# Fitting a nanobody to a flavodoxin-like protein

A helical proline offers its small nonpolar ring at this site on a flavodoxin-like domain-containing protein, among leucines, a histidine and several acidic side chains. The binder is a nanobody. Every structure and every shift in binding described here comes from computation, and none has been checked by measurement.

Target sequence: MTKTIVLYFSSTGTTKQLAEIIANKLATEMVELKALEPYSPADLNWHDEQARTTIEQHEHHSRVPVDPQTLPDLTGYDQVIIGHPIWWGIPPRLIADTIDHLDLNGKVLAPFATSGGSTYSRSQSFIERTIQENNYQTTVKTGQILHNTNDVDQWLKAINFI

Starting nanobody: QLQLVESGGGLVQPGGSLRLSCEASGFIFSLYDVGWYRQAPGKQRELVAFITKDGKPYYADSVKGRFTISRDNAKNTVYLQMNSLRPEDTAIYYCAALLKPRGRWKLYWGKGTPVTVSS

Modelled complex:
């Protein structure tokens, strides 16, 4: 029997809402990832060239620490869904740090995003590169930007999770 | 066997200082990130400070400017210098190490050292 877990990082609550819909539909565990240093409202000012997120997201290959207390034990799970916002066209840098610290070998990873860009392709490349950098043998499903329950249903069918 | 042994806790007046130490054994200390979390009665355990294997520190907002984390790899020890202590700093302070002994990253915890800030 295939076991799935839903991980997510959410700054404004939108990603959390979609993660809840997915977890309820799959009747599975949901875990919130948190940044080691929390983001303040000033950090999330997308018009400020000096804001923490602006600097972090434009720094090549950077890692921003996830709080390791929030990392789940993946023992017994076969499939991992990871949800995130899109910041400057890619996932928050802490998503890469999370992947660095997850035991993903032999597992399926299915990413999704909320808000931000019109396409998931740059976020897909970001996640696939991070998997490759860790030398994981992980099947990475095609990710998608999700807006509502209908998007969730269509996506989960497309990746064969339902 | 993996051990994290904290010391240096105690009773101190507001505005005072304490220095916590955590001596590690059973793993190659210099290869891993280590730090301090704390838990007050009735609250969840929260980050205080964390220091990477390369020496980069991170702090919770509530302690920035008052607390300093450092490590001495030759002594397998991580330190927390706590200045300008406040009653809300009262908690059990836990040493933590982020390790991968069975191929999976996990936090490993010491038993904790109590700190009380009170008149």
């Amino acid at each position: 029997m295939t076991k799935t877990i839903v991980l997510y990082f959410s700054s404004t609550g939108t990603t959390k809402q979609l993660a809840e819909i997915i977890a309820n539909k799959l009747a599975t565990e949901m875990v919130e990832l948190k940044a080691l240093e929390p983001y303040s409202p000033a950090d999330l000012n997308w018009h400020d060239e000096q804001a923490r997120t602006t600097i972090e997201q434009h720094e090549h290959h950077s890692r921003v620490p996830v709080d390791p207390q929030t990392l789940p034990d993946l023992t017994g799970y076969d499939q991992v869904i990871i949800g995130h916002p899109i910041w400057w066209g890619i996932p928050p840098r802490l998503i890469a740090d999370t992947i660095d610290h997850l035991d993903l070998n032999g597992k399926v990873l299915a990413p999704f995003a909320t808000s931000g860009g019109s396409t998931y392709s740059r976020s897909q490349s970001f996640i696939e590169r991070t998997i490759q950098e860790n030398n994981y043998q992980t099947t990475v499903k095609t990710g998608q930007i999700l807006h509502n329950t209908n998007d969730v249903d269509q996506w989960l069918k497309a990746i064969n999770f339902i | 066997q993996l051990q994290l042994v904290e010391s240096g806790g105690g009773l101190v007046q507001p505005g005072g200082s304490l220095r916590l130490s955590c001596e590690a054994s059973g793993f190659i200390f210099s290869l891993y990130d280590v730090g301090w979390y704390r838990q007050a009665p009735g609250k969840q355990r929260e980050l205080v400070a964390f220091i990477t294997k390369d020496g980069k520190p991170y702090y919770a907002d509530s302690v920035k400017g008052r607390f300093t984390i450092s490590r001495d790899n030759a002594k397998n020890t991580v330190y927390l210098q706590m200045n300008s202590l406040r009653p809300e700093d009262t908690a059990i302070y836990y040493c933590a190490a982020l390790l991968k002994p069975r191929g999976r990253w996990k936090l490993y915890w010491g038993k904790g050292t109590p700190v009380t800030v009170s008149s």

Residues are numbered sequentially along each chain, not by an antibody scheme. The proline is the target's P68, and the binder meets it with F50 from its CDR2 loop and L98 and L107 from CDR3. Each step changes the incumbent, the best binder so far, and is compared with it.

## Step 1: L107→T

Does L107→T reduce the binder's affinity for the target?

Result: Yes, predicted affinity falls sharply. The leucine rests against the target's P68 and Q69, whereas the threonine variant has no reliable bound position. A shorter, more polar side chain probably covers the proline poorly. The incumbent stays.

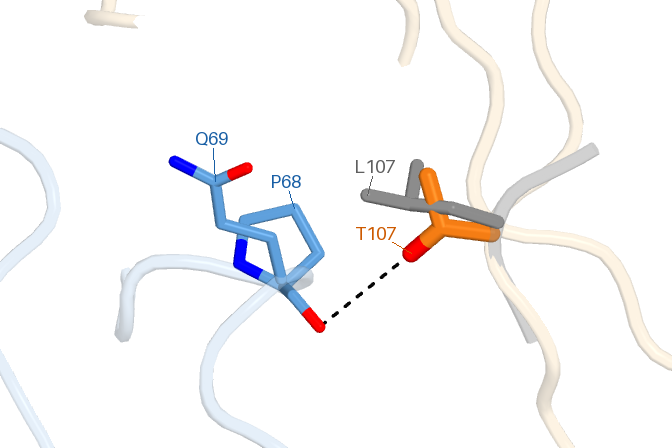
L107→T beside target P68 and Q69, with the old side chain gray, the new one orange and target residues blue. Throughout, dashed lines are the polar contacts of just the one model drawn; the description keeps to bonds found in a majority of the models.

## Step 2: F50→V and W105→Y

Does the variant with F50→V and W105→Y bind more tightly than the incumbent?

Result: No, it is predicted to bind far less tightly. F50 covers the target's L36 and P68, while W105, in CDR3, lies against target H101 and hydrogen-bonds to the backbone of target D100. Both replacements are smaller, and the variant cannot be placed with confidence. Neither change can be blamed alone, and both are dropped.

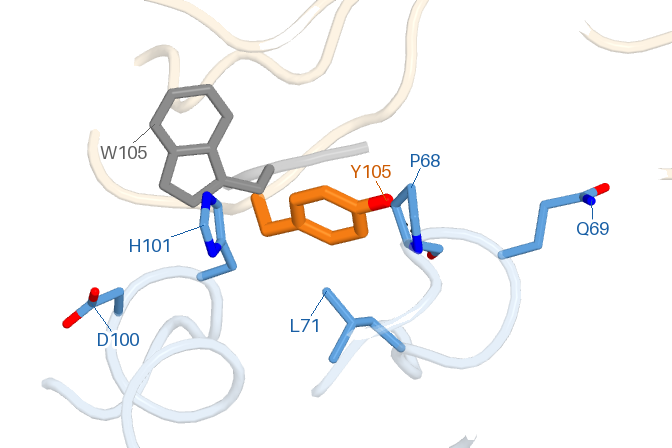
W105→Y with target P68, Q69, L71, D100 and H101.

## Step 3: L98→S

Put plainly, does L98→S help or harm binding?

Result: It harms predicted binding severely. L98 touches the target's P68 and H101, and with serine no dependable complex emerges. A small hydroxyl side chain probably leaves a gap beside those rings. Leucine stays.

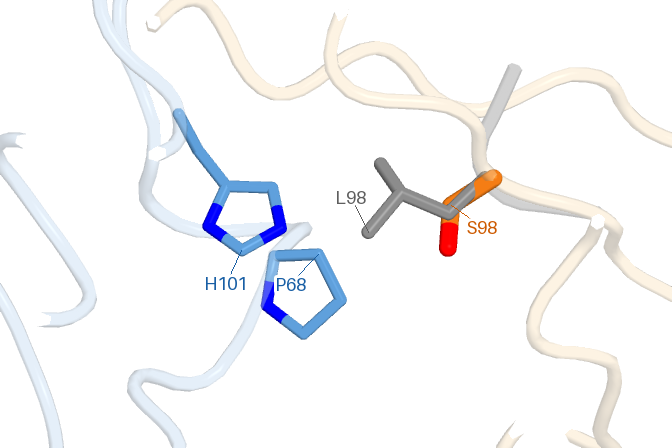
L98→S laid onto the earlier design's pose, with target P68 and H101.

## Step 4: R104→K

Does R104→K lower affinity?

Result: No, computed affinity seems steady. This CDR3 arginine only grazes the target's D73, T75 and D103. Lysine forms a salt bridge with D73, hydrogen-bonds to T75 and leans on D103, but such polar contacts may barely repay the cost of displacing water. The change is not kept.

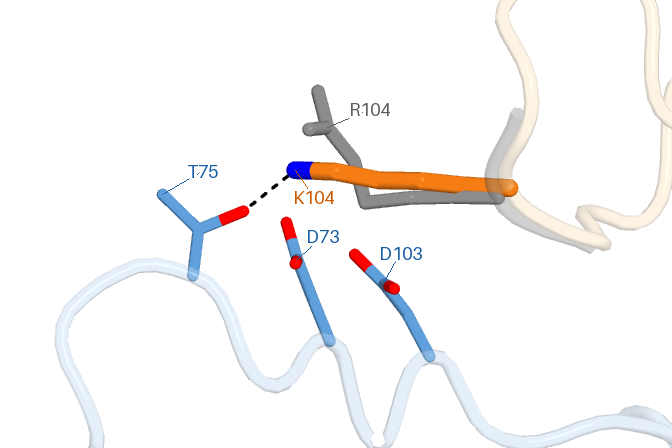
R104→K with target D73, T75 and D103.

## Step 5: L107→A

Does the L107→A variant hold the target more tightly than the incumbent does?

Result: No, its modelled binding is much weaker. Alanine removes most of the side chain that meets target P68 and Q69, and the binder's placement becomes uncertain. Since alanine adds no polarity, lost nonpolar bulk could explain both this step and step 1. The incumbent stands.

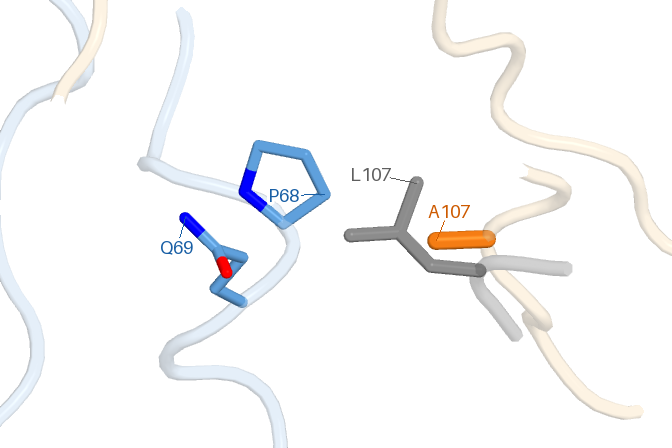
L107→A with target P68 and Q69.

## Step 6: R102→N and R104→K

Do R102→N and R104→K together help or harm binding?

Result: Neither, really, according to the prediction. The binder's position 102, in CDR3, makes no lasting target contact with either residue. K104 hydrogen-bonds to target T75 and forms a salt bridge with target D103, while the binder's framework R45 gains a hydrogen bond to target Q69. Added polar contacts again bring no evident benefit, and neither change is kept.

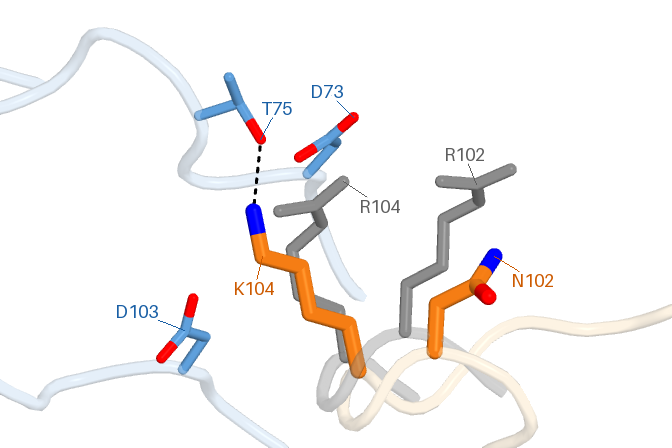
R104→K and R102→N with target D73, T75 and D103.

## Step 7: Y58→W and W105→L

Do Y58→W and W105→L reduce affinity?

Result: Yes, a large drop is predicted. Y58, in CDR2, lies against the target's L36, E37 and P65, where tryptophan may be too bulky. Leucine at 105 has no side-chain donor for the backbone of target D100. No convincing bound arrangement appears, and either change could be responsible. Both are discarded.

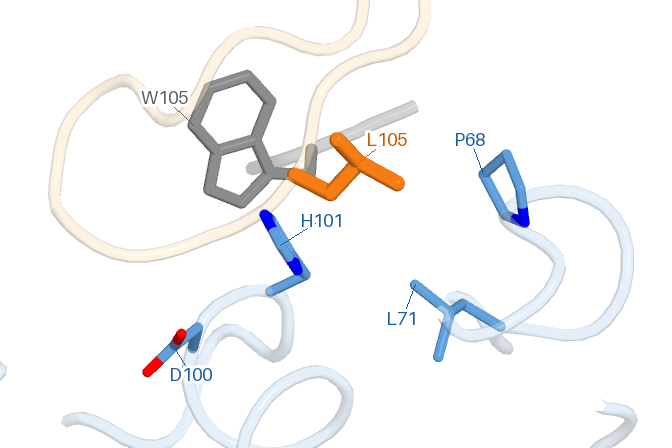
W105→L with target P68, L71, D100 and H101.

## Step 8: W105→Y and L107→T

Does the variant with W105→Y and L107→T bind more tightly than the incumbent?

Result: No, it is expected to bind far more weakly. The original residues span the target's P68, Q69, D100 and H101, and the variant finds no trustworthy pose. L107→T does comparable damage alone, so this says little about tyrosine. The incumbent remains.

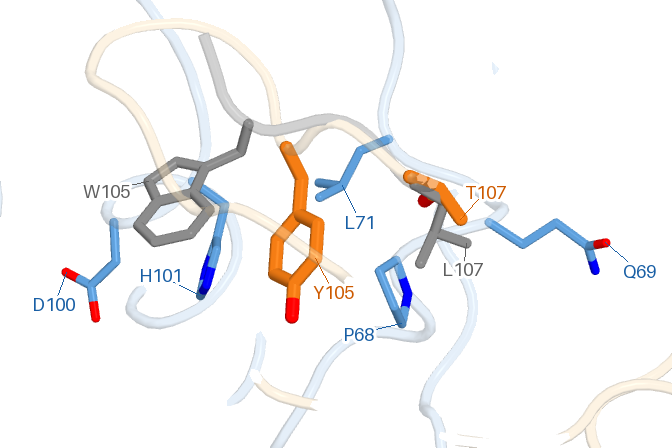
W105→Y and L107→T laid onto the earlier design's pose, with target P68, Q69, L71, D100 and H101.

## Step 9: T52→L and R104→H

In plain terms, do T52→L and R104→H help or harm?

Result: They help predicted binding. In CDR2, T52 has no stable target contact, while leucine just reaches target P65 and may extend the nonpolar surface. H104 settles against target D103, which arginine only brushed. This step cannot divide the credit, and both changes enter the new incumbent.

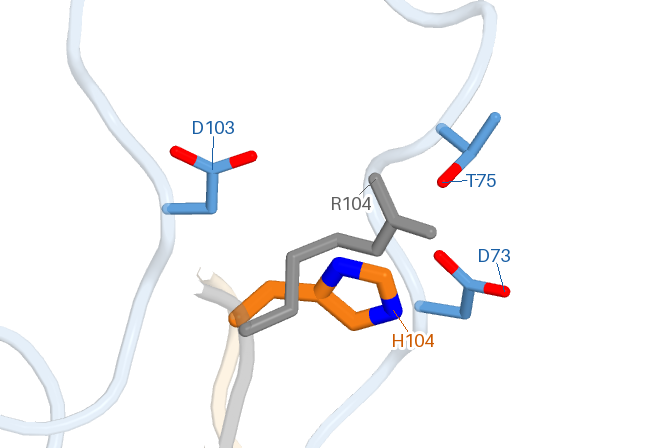
R104→H with target D73, T75 and D103.

## Step 10: L107→F

Does L107→F cost the binder affinity?

Result: Yes, a great deal in the model. The binder adopts a different pose, with residue 107 leaving target P68 and Q69 for target A23, N24, A27 and T28. The rigid ring probably fits badly in leucine's place, so being nonpolar seems insufficient. Leucine is retained.

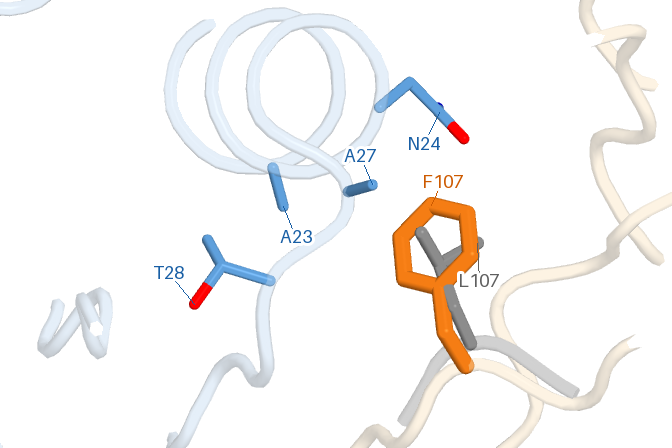
L107→F with the old binder laid onto the new pose, beside target A23, N24, A27 and T28.

## Step 11: W105→F

Is the W105→F variant a tighter binder than the incumbent?

Result: No, its predicted binding is weaker. Phenylalanine still lies against target H101 but loses the hydrogen bond to the backbone of target D100. It lacks both tryptophan's ring NH and some of its surface, and either may matter. Tryptophan stays.

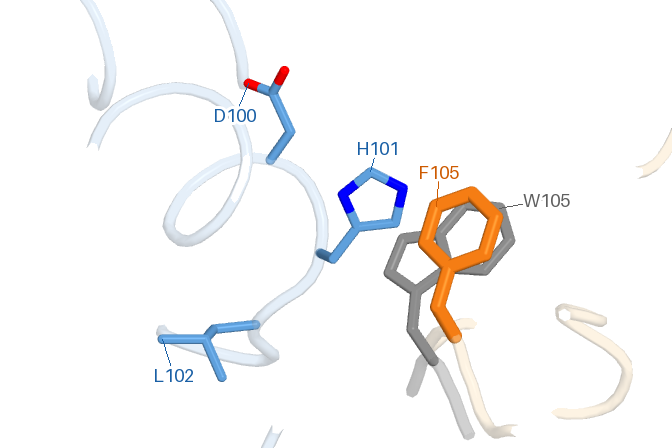
W105→F with target D100, H101 and L102.

## Step 12: L99→G

Does L99→G help binding or harm it?

Result: It is predicted to help. Neither residue at this CDR3 position holds a target contact, but the binder's W105 gains a backbone hydrogen bond to target D103. Glycine's flexibility may let the loop settle more closely. The change is carried forward.

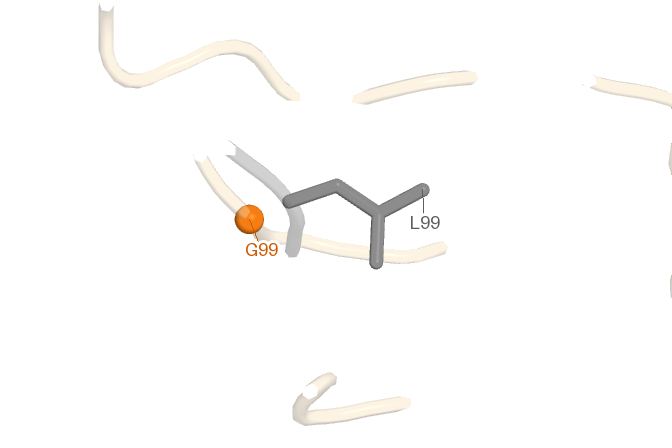
L99→G, with no target residue near enough to draw.

## Step 13: H104→R

Does H104→R reduce affinity?

Result: No, predicted affinity is about level. Arginine keeps the contact with target D103 and adds a hydrogen bond to target T75. This neutral reversal hints that T52→L mattered more in step 9, although the loop now also carries G99. The incumbent keeps histidine.

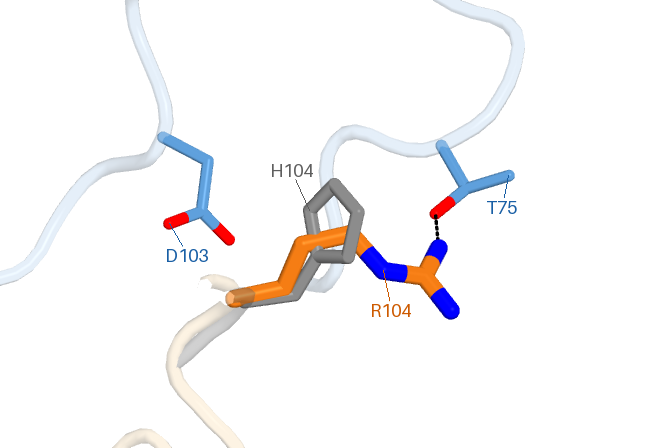
H104→R with target T75 and D103.

## Step 14: L107→H

Does the L107→H variant bind more tightly than the incumbent?

Result: No, far less tightly in the model. The pose shifts, and histidine lies against target A27 and hydrogen-bonds to the backbone of target T28. Like phenylalanine, this flat ring seems a poor substitute for leucine beside target P68 and Q69. The change is dropped.

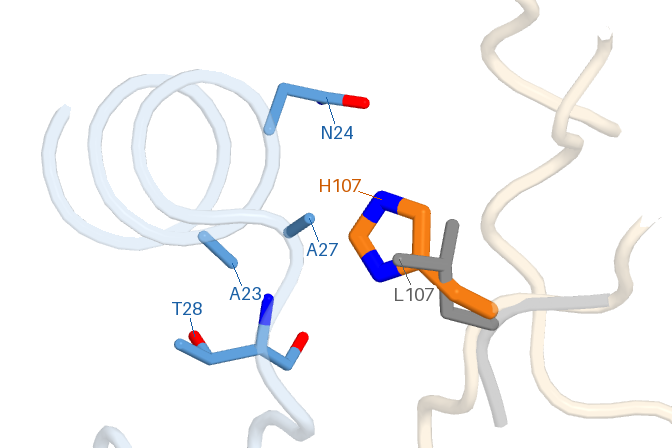
L107→H with the old binder laid onto the new pose, beside target A23, N24, A27 and T28.

## Step 15: W105→H

Simply put, does W105→H help or harm?

Result: It harms computed binding greatly. Histidine preserves the hydrogen bond to the target's D100 backbone and the contact with H101, but loses tryptophan's packing against target L102 and D103 and the backbone hydrogen bond to D103. A donor alone appears insufficient without the larger ring's reach. Tryptophan remains.

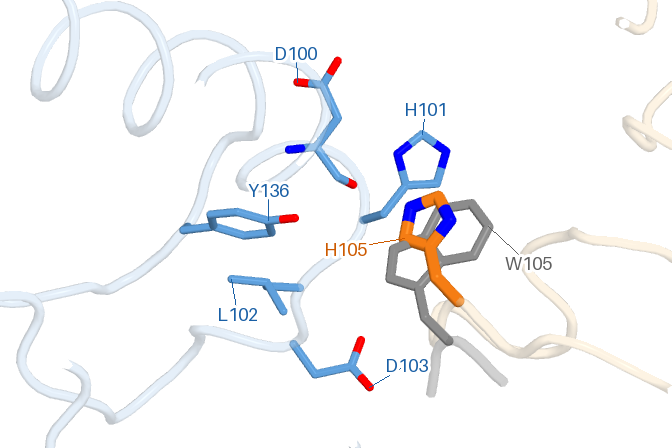
W105→H with target D100, H101, L102, D103 and Y136.

## Step 16: Y32→V

Does Y32→V weaken affinity for the target?

Result: No, predicted affinity rises. Neither residue at this CDR1 position has a persistent target contact. Elsewhere, the binder's R45 loses its backbone hydrogen bond to target Q69, and H104 comes away from target D103. The contacts do not explain the gain. The change is kept.

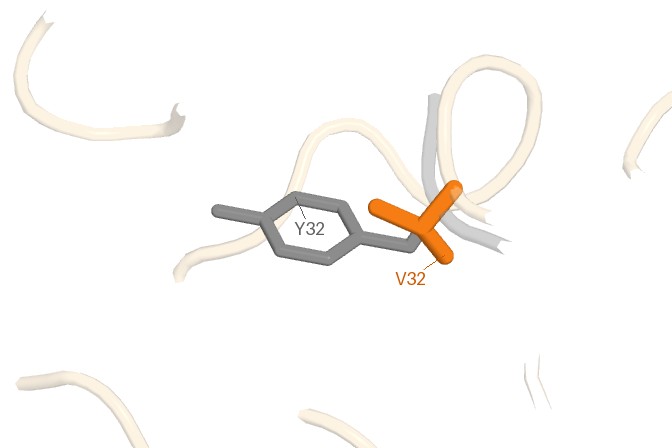
Y32→V, with no target residue near enough to draw.

## The final design

The best design carries Y32→V, T52→L, L99→G and R104→H. Its predicted binding is far better than the start's, and its interface is modelled with confidence.

Final nanobody: QLQLVESGGGLVQPGGSLRLSCEASGFIFSLVDVGWYRQAPGKQRELVAFILKDGKPYYADSVKGRFTISRDNAKNTVYLQMNSLRPEDTAIYYCAALGKPRGHWKLYWGKGTPVTVSS

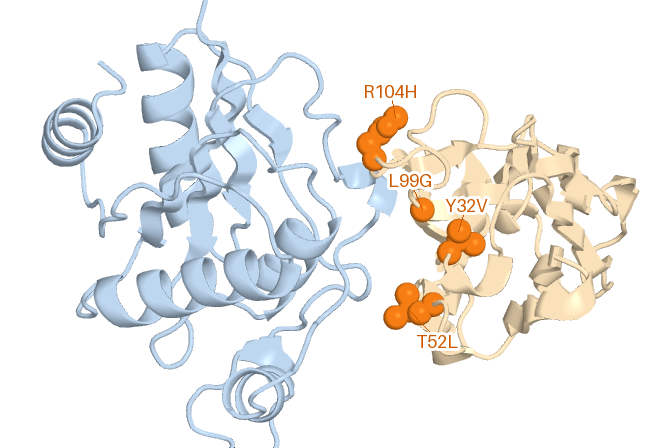
The final complex, with the target pale blue, the binder pale orange and side chains that differ from the start as orange spheres.

## What this target wants

The predictions favor close nonpolar cover for the target's P68, supplied by the binder's F50, L98 and L107. Leucine outperforms every smaller or ring-shaped replacement tried at 107, and serine at 98. Position 105 favors tryptophan, which both donates a hydrogen bond to the target's D100 backbone and spreads across target H101, L102 and D103.

Around this core, the binder's L47, F50 and Y58 cover target L36, its Y37 hydrogen-bonds to target D67, and its Y37 and W109 meet target Q69. None of these is changed alone, so their preferences are less certain.

The predicted gains come from outside the core: glycine at 99, valine at 32 and possibly leucine at 52. Position 104 tolerates arginine, lysine or histidine. On this computed evidence, avoid shrinking the core side chains, placing a ring at 107, or counting on extra polar contacts at the rim to tighten binding.